Single replacements in a minibinder against endoribonuclease YbeY

The target was endoribonuclease YbeY from Chloroflexota: MLRATRLAEVWSRELAEFSIGINITPPFGRRVRKAWICGIVDGVLAAEGIDYPAEVSVLITDDETVRELNRAYRKIDSTTDVLAFAFQEEAEGSVFPTGAERVTHLGEVIVSLPQAERQAGELGHSLKRELAALVVHGVLHLLGYDHEKPEDKGRMAAREAEISARLG

The starting minibinder was: QVREDSRYYYLIRELSDGSFLLLRIPRKPGGRFRFDIVDSLEEAKRVARKYNAELRYKNGKNFTVLIQ

Co-folded model of the target and the binder:
């Protein structure tokens, strides 16, 4: 691992280097470590074979912020405990095939910590386990996984399980 | 004319510890968000004026301020 890391750092820098921004709203900063969430996102991107410089932003926040983002964005199906806003495609023109930007912004994942805590309690497992599942789910959405079509849904669920097992 | 940014909606809302979360929200799907923490109501008001943001803070009522 560390030996491969030195050589992989050279290769990873040339092939893929992930920029992962974590924001945890101050009320929750003692509950969750940024480095831990960063490791989950990095793990998903690596497991999915992302070989280009990519950027993901994660916000760990409260119920009210999630509700406001749903309202402001007019997301009707607001029952999800995680929001994923993919940047990839069209809204601001292309992602930099022209070389205008060297890092590909994939989008944002937003999680309500209080909602994750309630769900962890209902499911009988830890907050960390629930947060990891939600972050994995959100990042897979940024990468284009979808669960509206049956085959996409099955592929996404299988991938979530694989990645979650690898992360731990 | 530039009363509202055509690409972004700015929302600033109070958090339970009295700080504020600034959200730059793209108006169309696929745009890029930004998040920032603002430490006080006075700073939140200044930022809201700068960006013509919707500022929400607890005063016994939910309350939206459009500041020009």
């Amino acid at each position: 691992m560390l030996r491969a890391t030195r050589l992989a750092e050279v290769w990873s820098r040339e092939l893929a280097e992930f920029s992962i921004g974590i924001n945890i709203t101050p009320p929750f900063g003692r509950r969750v470590r940024k480095a831990w969430i960063c490791g989950i996102v990095d793990g998903v991107l690596a497991a999915e074979g992302i070989d280009y410089p990519a950027e993901v932003s994660v916000l760990i926040t409260d119920d009210e912020t999630v509700r406001e983002l749903n309202r402001a964005y007019r997301k009707i199906d607001s029952t999800t405990d995680v929001l994923a806003f993919a940047f990839q495609e069209e809204a601001e023109g292309s992602v930099f095939p022209t070389g205008a930007e060297r890092v590909t912004h994939l989008g944002e994942v937003i999680v309500s910590l209080p909602q994750a805590e309630r769900q962890a309690g209902e499911l009988g497992h830890s907050l960390k386990r629930e947060l990891a599942a939600l972050v994995v789910h959100g990042v897979l959405h940024l990468l284009g996984y979808d669960h509206e079509k049956p085959e996409d849904k099955g592929r996404m669920a299988a991938r979530e399980a694989e990645i979650s097992a690898r992360l731990g | 004319q530039v009363r509202e940014d055509s690409r972004y909606y700015y929302l600033i809302r109070e958090l339970s510890d009295g700080s504020f979360l600034l959200l730059r929200i793209p108006r169309k799907p696929g745009g890029r968000f930004r998040f920032d923490i603002v430490d006080s109501l006075e700073e939140a008001k200044r930022v809201a004026r700068k960006y013509n943001a919707e500022l929400r803070y607890k005063n016994g009522k939910n309350f939206t301020v459009l500041i020009q």

All structures and binding effects described here came from computation rather than measurement.

1. The first mutant changed D to E at position 17 of the starting binder, the initial template. D17, in a loop, had rested against target P26. Predicted binding was much weaker, and the template was kept. The mutant could not be placed reliably; with the charge unchanged, the extra length may have been the problem.

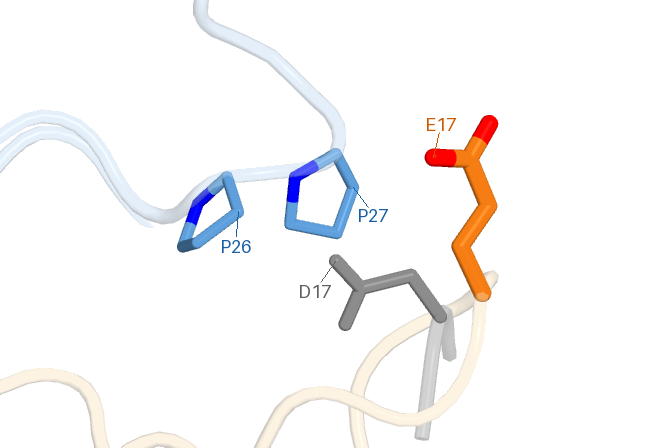
D to E at position 17, overlaid on the earlier pose near target P26 and P27, with the old side chain gray, the new one orange and target residues blue. Only one of the repeated predictions is pictured each time, with dashes for its possible hydrogen bonds; the discussion ignores those that don't recur across predictions.

2. R to H at position 32 replaced a loop arginine that formed a salt bridge with target E55 and lay against target F87 and H105. The calculation strongly disfavored it, and R32 stayed. No dependable complex emerged. Histidine, shorter and mostly uncharged, probably could not maintain the salt bridge.

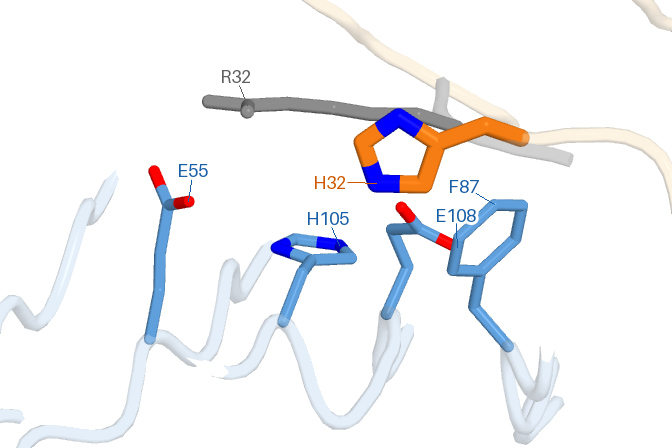
R to H at position 32, with target E55, F87, H105 and E108.

3. R to T at position 13 altered the first strand, where the arginine formed salt bridges with target D62 and E64 and a hydrogen bond with target T65. By the model, this mutant was far less likely to bind, and it was dropped. Its position on the target was uncertain. Threonine presumably lacked the reach and charge for this acidic patch.

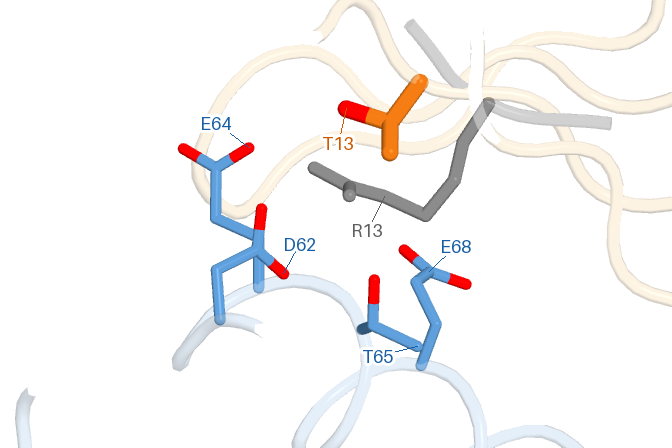
R to T at position 13, overlaid on the earlier pose, with target D62, E64, T65 and E68.

4. R to F at position 13 put an aromatic ring in place of the same partner of target D62, E64 and T65. The replacement was predicted to be highly deleterious, so R13 remained. Again there was no reliable pose. Neither a small nor a large neutral residue had served, suggesting that positive charge mattered here.

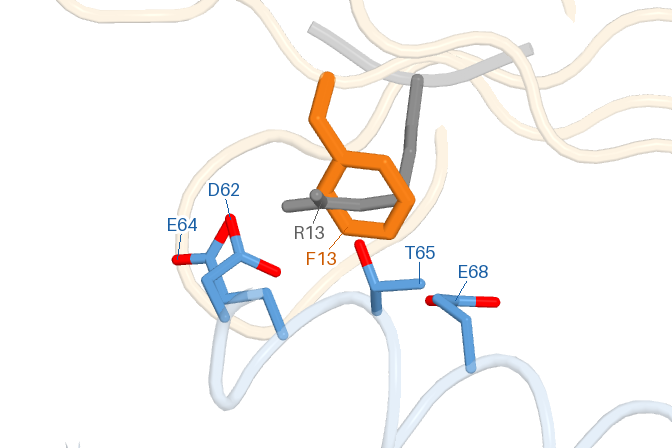
R to F at position 13, overlaid on the earlier pose, with target D62, E64, T65 and E68.

5. K to L at position 58 replaced a fourth-strand lysine that had no persistent contact with the target. The modelled interaction got stronger, and this mutant became the template. L58 settled against target E68, probably using the nonpolar stem of the glutamate. Elsewhere, binder K61 came against target R67 despite their shared charge, and binder R13 lost its hydrogen bond to target T65.

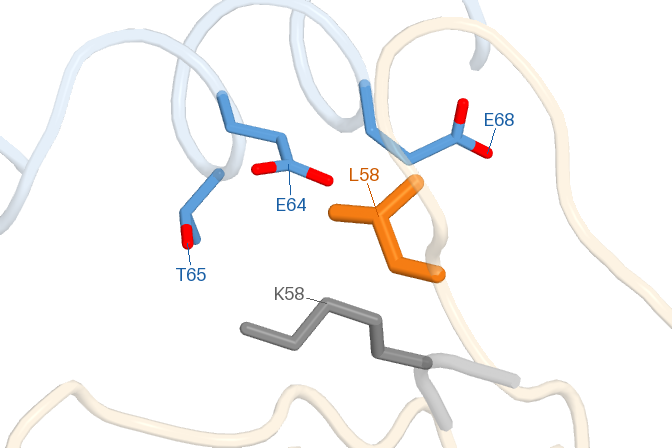
K to L at position 58, with the old binder overlaid on the new pose, near target E64, T65 and E68.

6. F to W at position 35 enlarged a third-strand ring that lay against target N23, L59, E108 and I110. Predicted binding fell sharply, and the template kept F35. The model found no convincing arrangement, perhaps because the indole fitted this surface poorly.

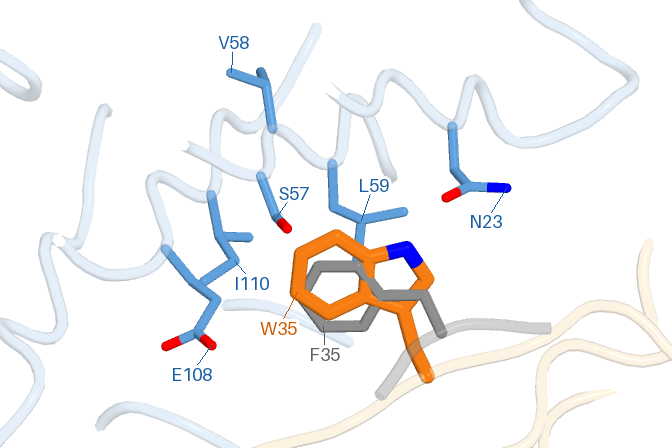
F to W at position 35, with target N23, S57, V58, L59, E108 and I110.

7. R to L at position 7 changed a loop residue that only grazed target E92 and G93. This was strongly disfavored by the calculation and was not retained. L7 made no lasting contact, and binder Y8 lost its hydrogen bond to target E92, although binder R32 gained a salt bridge with target E101. The arginine may have helped hold this loop near E92.

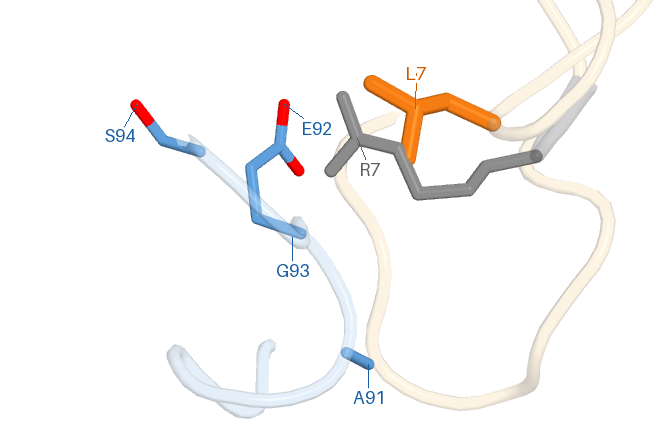
R to L at position 7, with target A91, E92, G93 and S94.

8. L to E at position 58 exchanged the leucine lying on target E68 for an acid. The modelled interaction got weaker, so L58 stayed. E58 had no stable partner, binder K61 left target R67, and binder R13 regained its hydrogen bond to target T65. This resembled the arrangement with lysine, suggesting that the site preferred a nonpolar residue to either charge; repulsion from E68 may also have contributed.

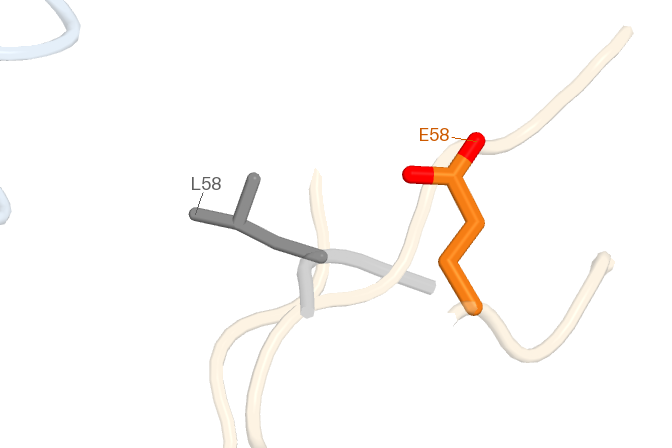
L to E at position 58, with the old binder overlaid on the new pose and no target residue near enough to draw.

9. I to M at position 37 affected a third-strand residue in contact with target P26. The model rated the mutant much less likely to bind, and the template was unchanged. No trustworthy pose was obtained. Flexible methionine may have supported the strand and met the proline less well than branched isoleucine.

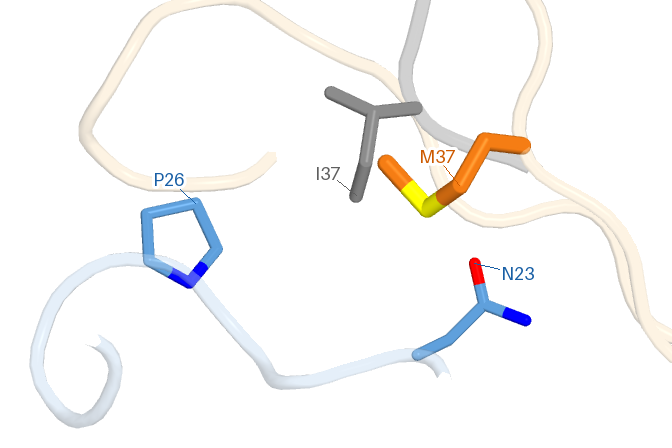
I to M at position 37, with target N23 and P26.

10. G to K at position 60 added a side chain to a loop that just brushed target E64. It was predicted to be very deleterious, and G60 was kept. K60 also only skimmed E64, with no salt bridge, while binder K61 lost contact with target R67. The loop may have needed backbone angles that are easiest for glycine.

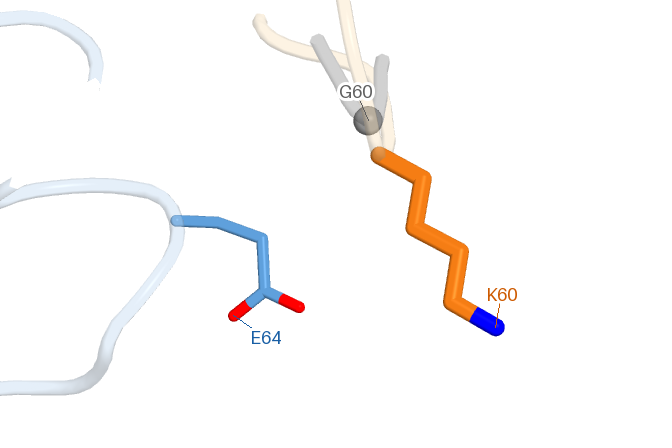
G to K at position 60, with target E64.

11. L to N at position 15 replaced a first-strand leucine that touched target T25 and P26. Predicted binding was stronger, and the mutant was adopted as the template. N15 kept only the P26 contact, and binder F63 came to lie against target E68. A smaller, polar residue may have let the binder settle differently, though the contacts did not clearly explain the gain.

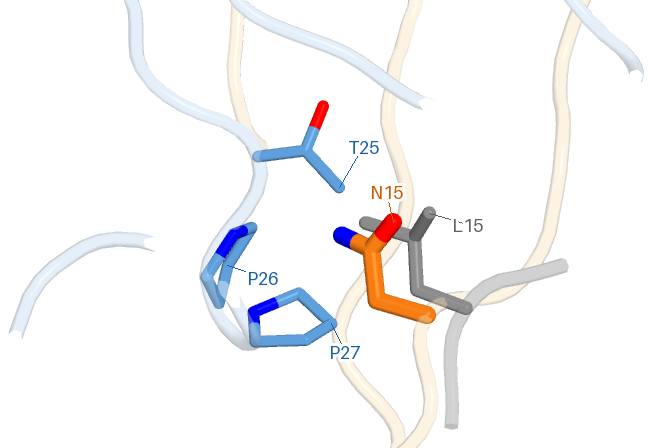
L to N at position 15, with target T25, P26 and P27.

12. F to W at position 35 was tried on this template, where the phenylalanine covered target N23, S57, V58, L59, E108 and I110. The modelled interaction became much weaker, and F35 again stayed. W35 kept these contacts except I110, but binder R7, Y8 and R32 all lost hydrogen bonds to target E92. The larger ring probably shifted the binder, in keeping with the poor fit inferred for mutant 6.

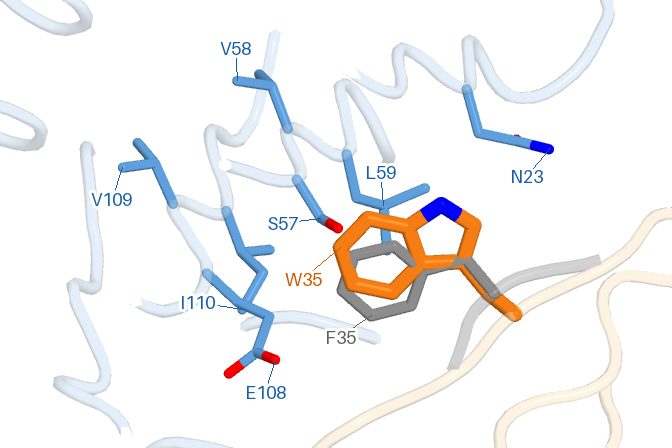
F to W at position 35, with target N23, S57, V58, L59, E108, V109 and I110.

13. R to Y at position 3 changed a loop residue with no regular target partner. The calculation heavily disfavored the mutant, which was set aside. Y3 found no partner either, and binder L58 lost contact with target E68. The contacts did not show how this distant effect arose.

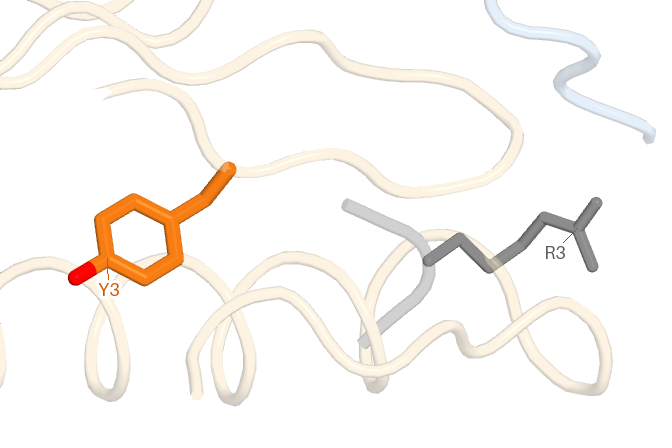
R to Y at position 3, with the old binder overlaid on the new pose and no target residue near enough to draw.

14. S to L at position 6 replaced another loop residue without a sustained target contact. The change was predicted to be about neutral, and the template kept S6. L6 also stayed clear of the target, which probably explained the small effect.

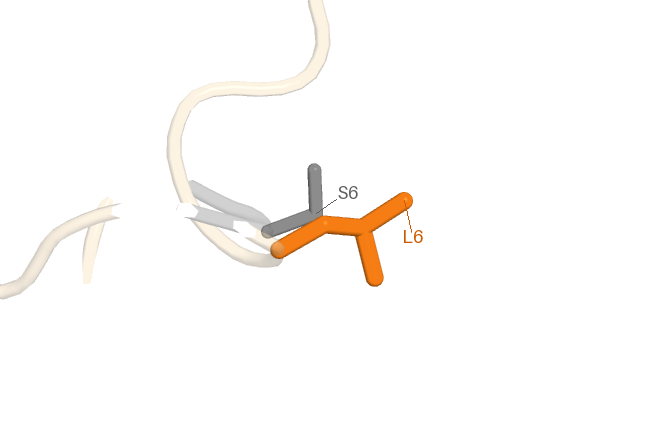
S to L at position 6, with no target residue near enough to draw.

15. I to F at position 25 enlarged a second-strand residue nestled against target L69 and Y73. Binding was predicted to be far weaker, and the replacement was discarded. The complex could not be modelled with confidence. A rigid ring was probably too bulky against this target helix.

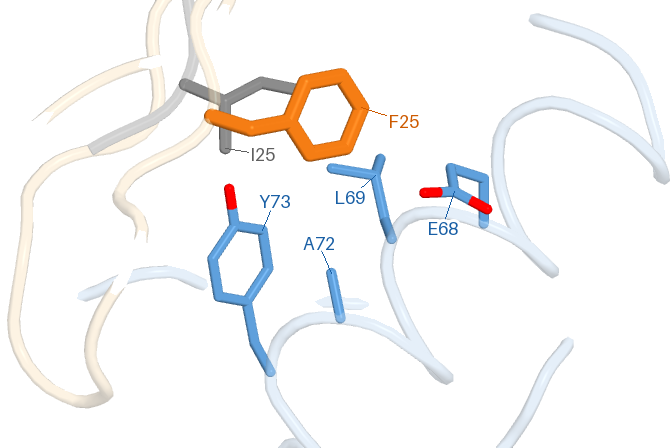
I to F at position 25, with target E68, L69, A72 and Y73.

16. P to M at position 26 replaced the binder's second-strand proline, whose backbone formed a hydrogen bond with target Y73. This mutant was much less likely to bind, by the model, so the proline stayed. Its placement was unresolved. Proline's restricted geometry may have held the backbone ready for that bond.

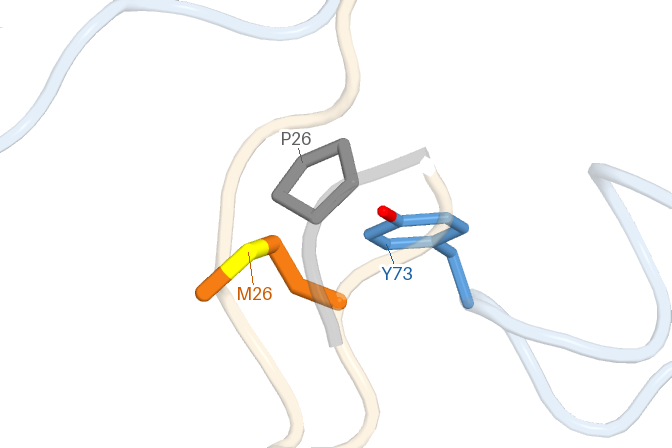
P to M at position 26, with target Y73.

17. I to L at position 25 moved the branch point of the side chain touching target L69 and Y73. The calculation favored it, and it became the template. L25 touched only L69, but binder L23 now reached target L69 too, and binder P26 lay against target Y73; binder D17 lost contact with target P26. Unlike phenylalanine, leucine added no bulk, and its shape may have let its neighbors approach the helix.

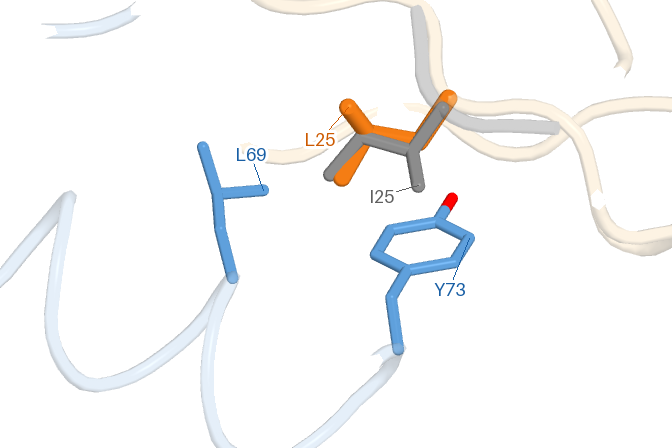
I to L at position 25, with target L69 and Y73.

18. F to Y at position 33 added a hydroxyl to a loop residue that lay against target Y73, F85 and E108 and formed a backbone hydrogen bond with E108. Predicted binding was far weaker, and F33 was retained. No credible pose resulted. The hydroxyl may have been crowded or buried without a partner.

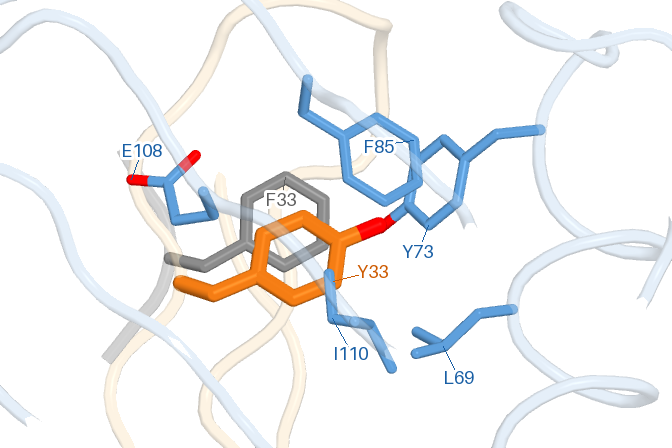
F to Y at position 33, with target L69, Y73, F85, E108 and I110.

The best design was mutant 17, which combined K to L at position 58, L to N at position 15 and I to L at position 25. Its complex was modelled with confidence, and its predicted binding was much stronger than that of the starting binder.

Its sequence was: QVREDSRYYYLIRENSDGSFLLLRLPRKPGGRFRFDIVDSLEEAKRVARKYNAELRYLNGKNFTVLIQ

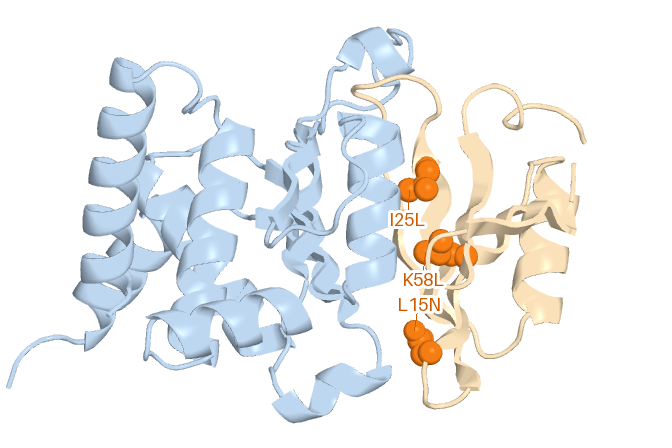
The whole final complex, with the target pale blue, the binder pale orange and side chains that differ from the start as orange spheres.

The predictions favored a closely fitted nonpolar center. On the binder, this meant phenylalanine at 33 against target Y73 and F85, phenylalanine at 35 against target L59 and I110, leucine at 25 against target L69, proline at 26 by target Y73, and isoleucine at 37 on target P26. Around it, they favored arginine at 13 for target D62 and E64, at 32 for target E55, and at 7 beside target E92. Leucine suited position 58, next to target E64 and E68, and asparagine suited position 15, which ended up against target P27.

The calculation disfavored larger side chains at binder positions 25, 33 and 35, loss of the interface arginines, and either charge at 58. Having little target contact did not make a position free to vary: the replacements of binder R3, D17 and G60 were all predicted to be costly, and only the one at S6 was neutral.